The target is a PfkB family carbohydrate kinase from Holdemanella biformis.

Target sequence: MKVVTFGEIMLRLKTPENLRIMQSDGFEASYGGAEVNVAVSLAMYEDKCAFVSKVPNNPVGMSALSEVRHYGVNAEYMLRGGDRLGIYFFEKGSDIRSTNVVYDHAYSAFSQSDVEDYKWEDILEPGDIFYFSGVTPAASDSVCQSLKRALKVL

Starting minibinder: SALDAVERYLDLYKERRKNRDPYDADDDEDDFFDVEVESEDGKLKIFIFPLESFDDEDEDEFVRSIAQRIKEVREEEDDNGRPKIIPHPR

The two are predicted to dock like this:
Amino acid sequence: MKVVTFGEIMLRLKTPENLRIMQSDGFEASYGGAEVNVAVSLAMYEDKCAFVSKVPNNPVGMSALSEVRHYGVNAEYMLRGGDRLGIYFFEKGSDIRSTNVVYDHAYSAFSQSDVEDYKWEDILEPGDIFYFSGVTPAASDSVCQSLKRALKVL
Amino acid sequence: SALDAVERYLDLYKERRKNRDPYDADDDEDDFFDVEVESEDGKLKIFIFPLESFDDEDEDEFVRSIAQRIKEVREEEDDNGRPKIIPHPR
Repeated sequence: MKVVTFGEIMLRLKTPENLRIMQSDGFEASYGGAEVNVAVSLAMYEDKCAFVSKVPNNPVGMSALSEVRHYGVNAEYMLRGGDRLGIYFFEKGSDIRSTNVVYDHAYSAFSQSDVEDYKWEDILEPGDIFYFSGVTPAASDSVCQSLKRALKVL
Repeated sequence: SALDAVERYLDLYKERRKNRDPYDADDDEDDFFDVEVESEDGKLKIFIFPLESFDDEDEDEFVRSIAQRIKEVREEEDDNGRPKIIPHPR
């Protein structure tokens, strides 16, 4: 019995401290997304987790995939294809200012997933927990349809 | 099936996001719908949380709250695959 998460992994570009994007000369780079971050958090407590996604077959996509594996998340269902990894910019908030996120992930490899790319019958087993955020069905029509197919496997 | 409500939710949520202007400051993303569902053919629990919960919280705290809720649901045995509404984590 495992936790399966489905979503987009992106290059995360955080401004230092509480700077605005406009104020910063650089970024702290990492890889993240709601669903992959949850999978990583669960794997750190030795829970069995798999992350389902798609990354480009280039150095940035392979780096994202390696990061997932590094934390002990099962990455065998991460597909390779498409043209780019999505990006999001993160401005950490303070007591007087909200955290701000700016997405730059149009036409990402994940958003261009085909409905048939994910073989849900091989991925989901009885007793598994399946998690996704509302951003996942919003990524594209085809991702939303693939998600509906996952629900029907159950 | 009990999953029909989740599918209708996905259609409504996608339509709201499709018409959203990502550059309009007034385009509010605080429409939250949290769902736990177990399949009738097996015990699969589905969680749907809006990403917008990052607005007032550290990203790490949000992730931990979701992970903690997933762990709690793992220990529950009585859900019958019905959707339920879960409040947005604070």

Everything said here about structure and binding comes from computational prediction, not measurement.

We begin with Asp11Lys/Arg17Leu/Leu51Ile, whose predicted interface is about as good as that of the starting design. In the binder's first helix, Asp11 had a salt bridge to target Lys148 and Arg17 rested against Ala138, while loop residue Leu51 only grazed the target. This mutant cannot be placed reliably, so contacts do not explain the tie. We keep the start as the working design.

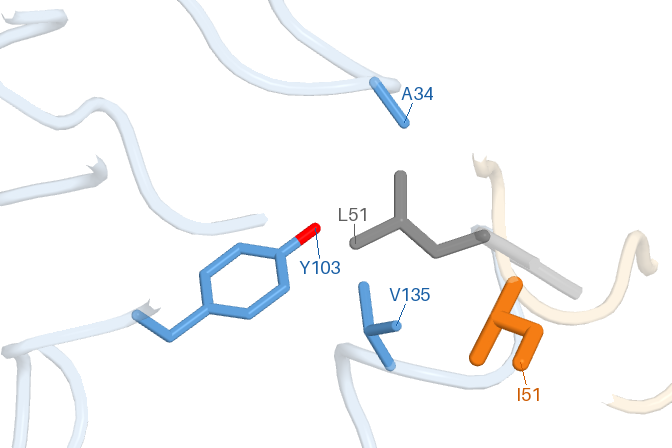
Leu51Ile near target Ala34, Tyr103 and Val135, with the old side chain gray, the new one orange and the target blue. Each close-up shows one of several predicted models, with close polar atoms joined by dashes; the description keeps to bonds found in a majority of the models.

For Leu3Val/Asp41Val/Glu59Asp, predicted binding is on a par with the working design, which stays. Binder Val3 settles against target Leu151, and Val41 just brushes the target. In the third helix, Glu59 had reached target Arg12, Tyr88 and Phe90; the shorter aspartate loses all three. Either that salt bridge and its neighbours are dispensable, or new packing compensates.

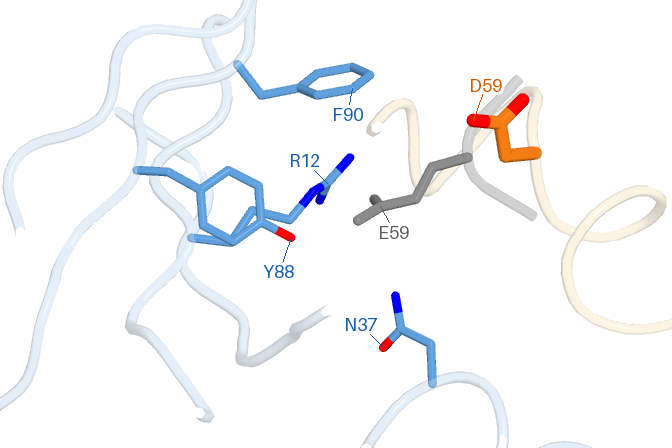
Glu59Asp with target Arg12, Asn37, Tyr88 and Phe90.

Swap in Leu10Ile/Ala67Val/Pro83Ser and we get a stronger predicted binder. Ile10 keeps leucine's hydrophobic partners, target Phe132, Pro137 and Leu147, and position 83 has no lasting contact either way. In the third helix, Ala67 touched only target Leu42, whereas valine also reaches Val38 and Tyr45. Filling that patch plausibly helps, though it is not tested alone. This becomes the working design.

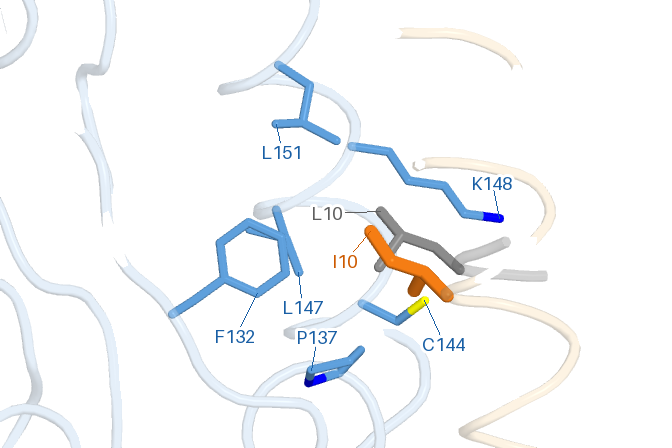
Leu10Ile among target Phe132, Pro137, Leu147 and neighbours.

With Tyr13Leu/Asp21Glu/Arg74Leu, the complex is predicted to form more readily. Leu13 lies against target Gly134 as tyrosine did, and position 21 stays out of contact. Leu74 gives up arginine's salt bridge to target Asp47, keeps Met1 and Ile129, and adds Val3. That mostly nonpolar corner may prefer packing to charge. We carry all three replacements forward.

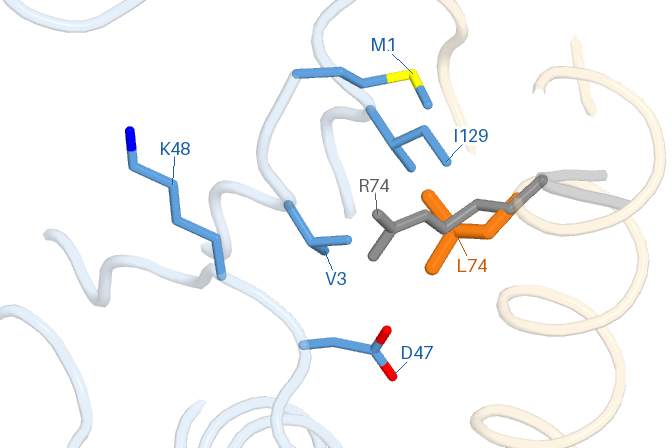
Arg74Leu with target Met1, Val3, Asp47, Lys48 and Ile129.

The predicted interface of Ile10Leu/Glu40Tyr/Val67Tyr is far worse than the working design's, with no dependable binding arrangement. Leucine was already accommodated at binder position 10, and Glu40 hardly met the target. Suspicion therefore falls on Tyr67, whose ring may be too large for valine's place against target Val38, Leu42 and Tyr45.

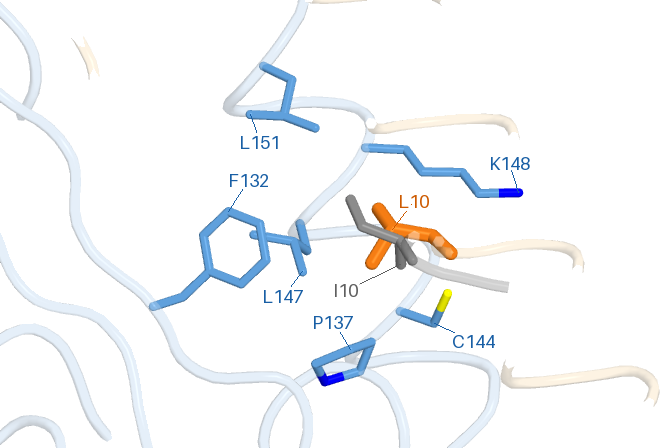
Ile10Leu among target Phe132, Pro137, Leu147 and neighbours.

Next is Gly42Ala/Val67Leu/Glu77Met, where predicted binding shows a large loss and the binder's position becomes uncertain. Even leucine may crowd the site that holds alanine or valine. But two loop residues change too: Gly42, which skimmed target Pro126, and Glu77, which lay against Met1. We cannot separate their effects, and we discard the mutant.

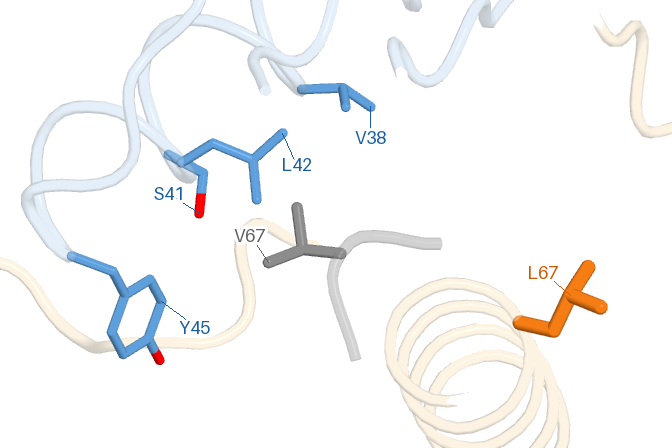
Val67Leu, laid onto the earlier design's pose, with target Val38, Ser41, Leu42 and Tyr45.

Put in Lys45Gln/Phe62Ala/Lys71Arg and the binder is expected to bind much like the working design, which we retain. Position 45, in the second strand, bonds to target Asp128 and Phe130 through its backbone, which glutamine does equally well. Arg71 preserves lysine's packing on target Leu42 and Tyr45 and its salt bridge to Asp47. Losing Phe62's contact with target Ala34 has no apparent cost.

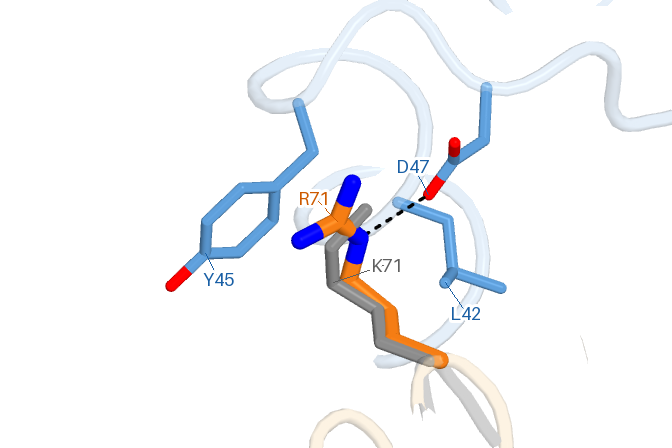
Lys71Arg with target Leu42, Tyr45 and Asp47.

After Lys14Gln/Arg17Tyr/Phe47Ile, the modelled complex forms about as readily, so nothing is adopted. Gln14 trades a salt bridge with target Asp141 for a hydrogen bond. Position 17 moves from target Tyr103 and Ala138 to Gly134 and Val135. Ile47 maintains both the strand pairing and the packing on target Ile129 and Tyr131, suggesting that a ring is unnecessary there.

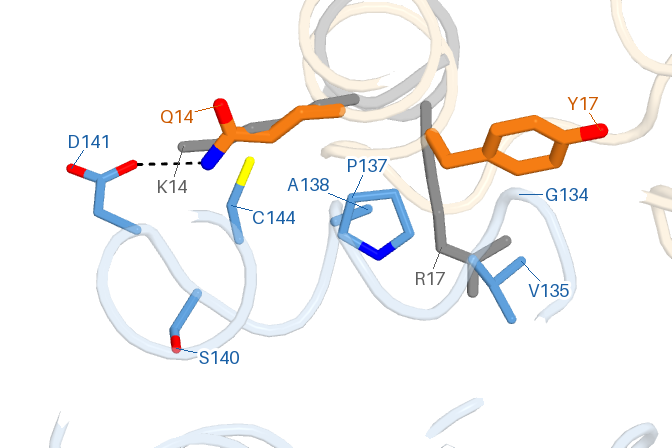
Lys14Gln and Arg17Tyr along target Gly134, Val135, Pro137, Ala138 and Asp141.

For Lys14Asp/Lys71Asn/Glu77Ala, the predicted interface is worse than the working design's. Two salt bridges disappear: Asp14 now puts a negative charge beside target Asp141, and the short Asn71 scarcely reaches Leu42, Tyr45 or Asp47. Ala77 still touches target Met1. Repulsion and lost reach could both contribute, and we leave this mutant behind.

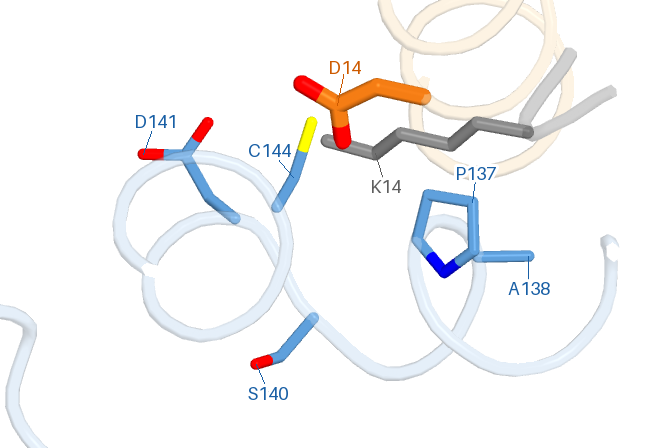
Lys14Asp near target Pro137, Asp141 and Cys144.

Predicted binding for Asp11Tyr/Ile48Val/Val67Pro falls far below the working design, and no trustworthy placement emerges. Tyr11 cannot form the salt bridge to target Lys148, and Val48 shortens a side chain that lay on Phe132. Proline, lacking a backbone hydrogen to donate, may also distort the third helix where it meets target Val38, Leu42 and Tyr45.

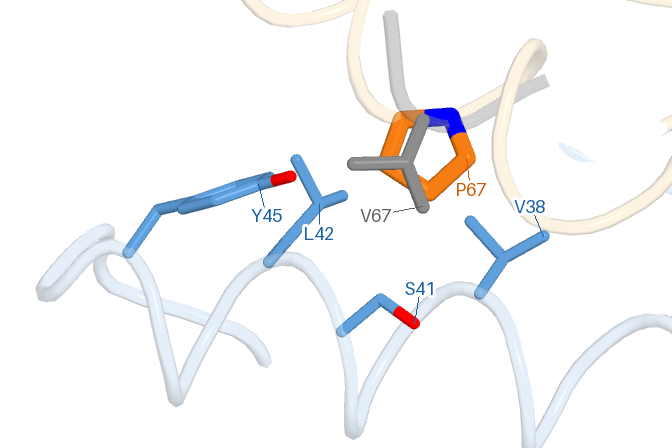
Val67Pro with target Val38, Ser41, Leu42 and Tyr45.

Introduce Asp11Trp/Lys14Glu/Glu77Gly and predicted binding is weaker, so the working design stands. Trp11 loses target Lys148, and Gly77 loses Met1. Glu14 picks up Lys148 and hydrogen-bonds to Gln145, but sits close to target Asp141. Both acids tried at position 14 accompany a loss while neutral glutamine does not, which points toward charge repulsion.

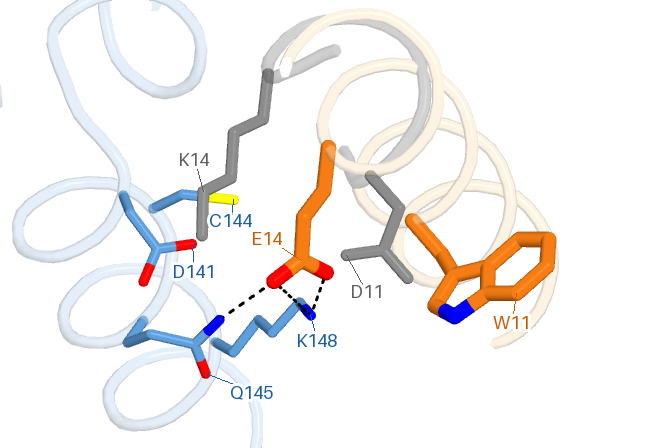
Lys14Glu and Asp11Trp near target Asp141, Gln145 and Lys148, with the old binder laid onto the new pose.

With Glu7Lys/Ile10Ala/Phe47Ala, the complex is predicted to form far less readily, and its geometry is unresolved. Binder Glu7 had paired with target Lys152, so lysine there risks repulsion. The alanines remove hydrophobic bulk that lay against target Phe132, Pro137 and Leu147 at position 10, and against Ile129 and Tyr131 at 47. Any of these might matter; none is kept.

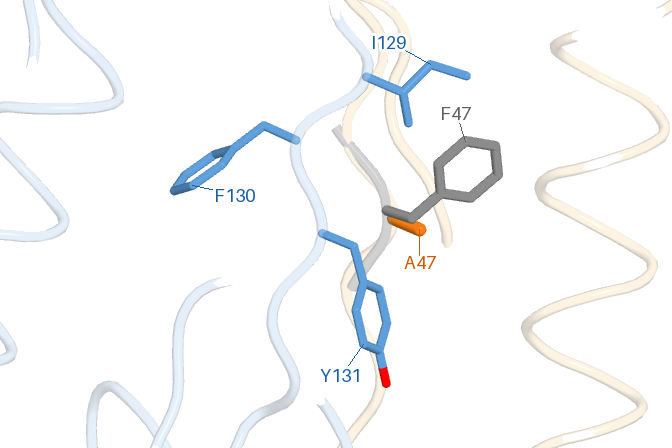
Phe47Ala beside target Ile129, Phe130 and Tyr131.

The predicted interface of Ile86Leu/Pro87Ile/His88Ser is far better than the working design's. These third-strand positions had no stable target contacts. Now the binder shifts, and this strand takes over the pairing from the second. Leu86 makes backbone hydrogen bonds with target Phe130 and Phe132, and Ile87 packs against Phe132. Ser88 bonds to the backbone of Phe132 and Gly134 and also hydrogen-bonds to Tyr131. Removing proline may permit a more regular strand, though no replacement can take sole credit. This is our new working design.

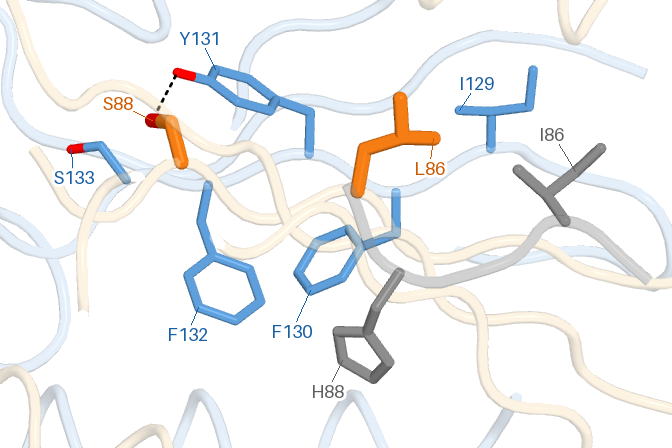
His88Ser and Ile86Leu along target Ile129 to Ser133, with the old binder laid onto the new pose.

Leu74Lys/Glu77Asp/Ile87Phe gives a large loss in predicted binding and is set aside. Lys74 regains the salt bridge to target Asp47 but loses Val3, consistent with the earlier hint that leucine suits this corner. Asp77 no longer holds target Met1. Phe87 still touches target Phe132, but its bulk may disturb the nearby first helix, which loses several contacts.

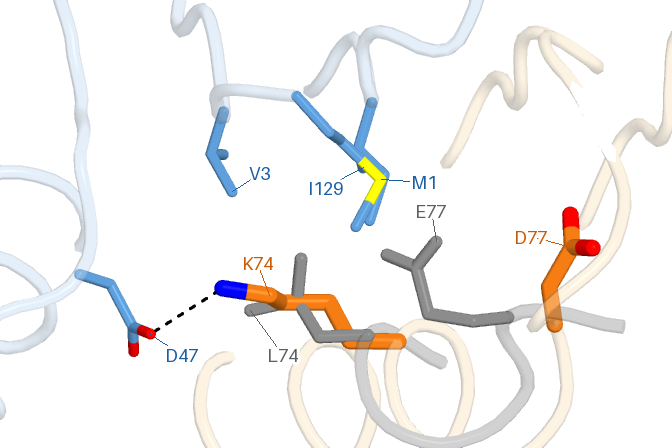
Leu74Lys and Glu77Asp with target Met1, Val3, Asp47 and Ile129.

Swap in Lys14Ala/Val63Thr/Asn80Ala and predicted binding is about unchanged, as is our working design. Ala14 keeps only target Pro137, so the salt bridge to Asp141 seems optional. Thr63, similar in shape to valine, still packs on target Asn37 and Val38. Position 80 remains clear of the target.

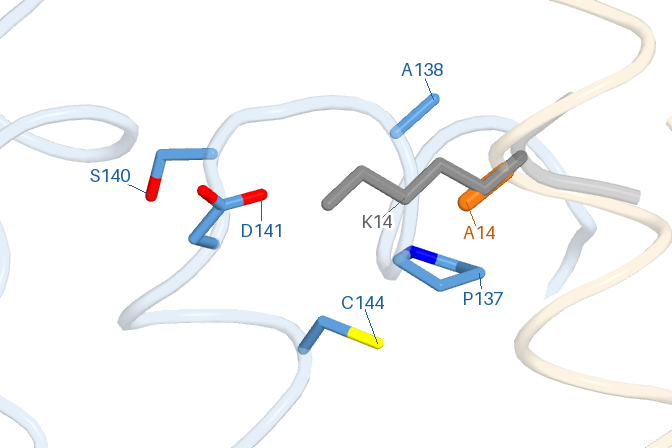
Lys14Ala near target Pro137, Ala138, Asp141 and Cys144.

Upon Lys71Trp/Val73Tyr/Ser88Leu, the modelled complex forms far less readily, and we pass over it. Trp71 keeps its packing but has only a hydrogen bond to target Asp47. Tyr73 nearly loses valine's contact with target Ile129. Leu88 retains the backbone pairing but not the hydrogen bond to target Tyr131. All three are larger, and binder Val67 and Leu74 also lose contacts, suggesting a poorer fit.

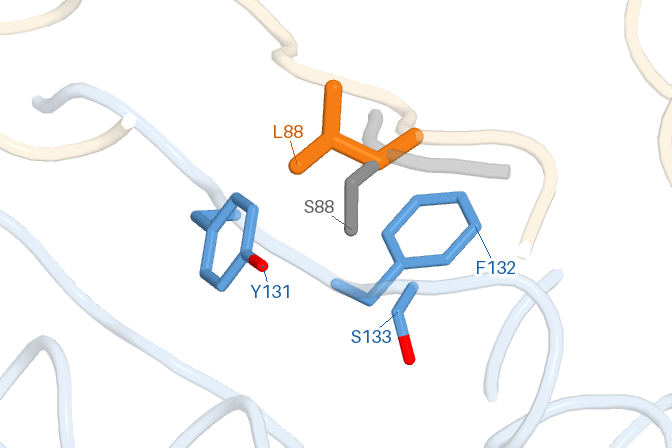
Ser88Leu beside target Tyr131, Phe132 and Ser133.

For Asp11Glu/Glu59Val/Ser88Tyr, the predicted interface is far worse than the working design's, with no credible docking position. Glu11 preserves the charge facing target Lys148. Val59 cannot pair with target Arg12, though an earlier mutant tolerated losing that link. The binder's new Tyr88 may crowd target Tyr131, as leucine may have, but neither is tested alone.

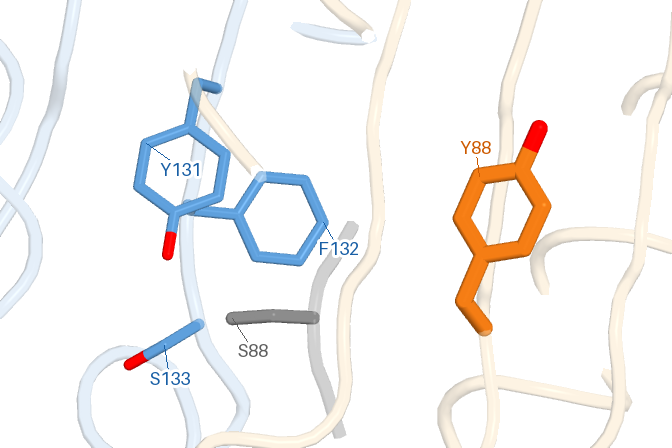
Ser88Tyr, laid onto the earlier design's pose, beside target Tyr131, Phe132 and Ser133.

The best design overall therefore combines Leu10Ile/Ala67Val/Pro83Ser, Tyr13Leu/Asp21Glu/Arg74Leu and Ile86Leu/Pro87Ile/His88Ser. It is predicted to bind far better than the start, with a confidently modelled interface.

Final sequence: SALDAVERYIDLLKERRKNREPYDADDDEDDFFDVEVESEDGKLKIFIFPLESFDDEDEDEFVRSIVQRIKEVLEEEDDNGRSKILISPR

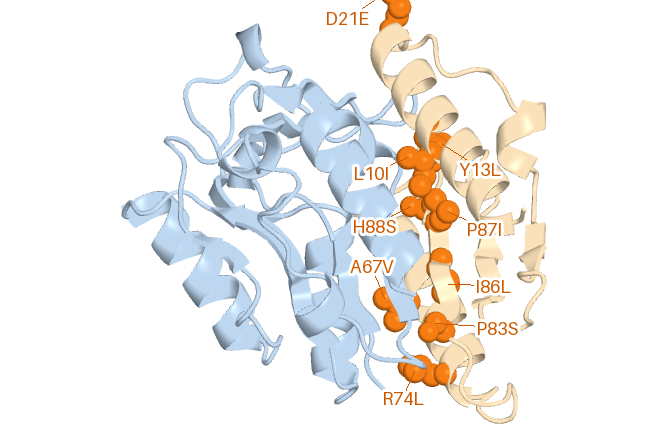
The final complex, with the target pale blue, the binder pale orange and side chains that differ from the start as orange spheres.

So what does this target want? The predictions favor a binder strand paired with target Asp128 through Gly134, with aliphatic side chains at binder positions 85 to 87 and a small, polar serine at 88. Two helices flank it. One places Ile10 against target Phe132, Pro137, Leu147 and Leu151. The other lays Val63, Ile66, Val67, Ile70, Val73 and Leu74 across the largely nonpolar surface around target Val3, Val38, Leu42 and Ile129, with lysine or arginine at 71 reaching Asp47. The salt bridges from binder positions 14 and 59 appear negotiable.

Because the replacements come in groups, the cautions are inferences. The predictions favor avoiding acids at binder position 14, charge at 74, proline or anything larger than valine at 67, bulky side chains at 88, and the loss of hydrophobic bulk at 10.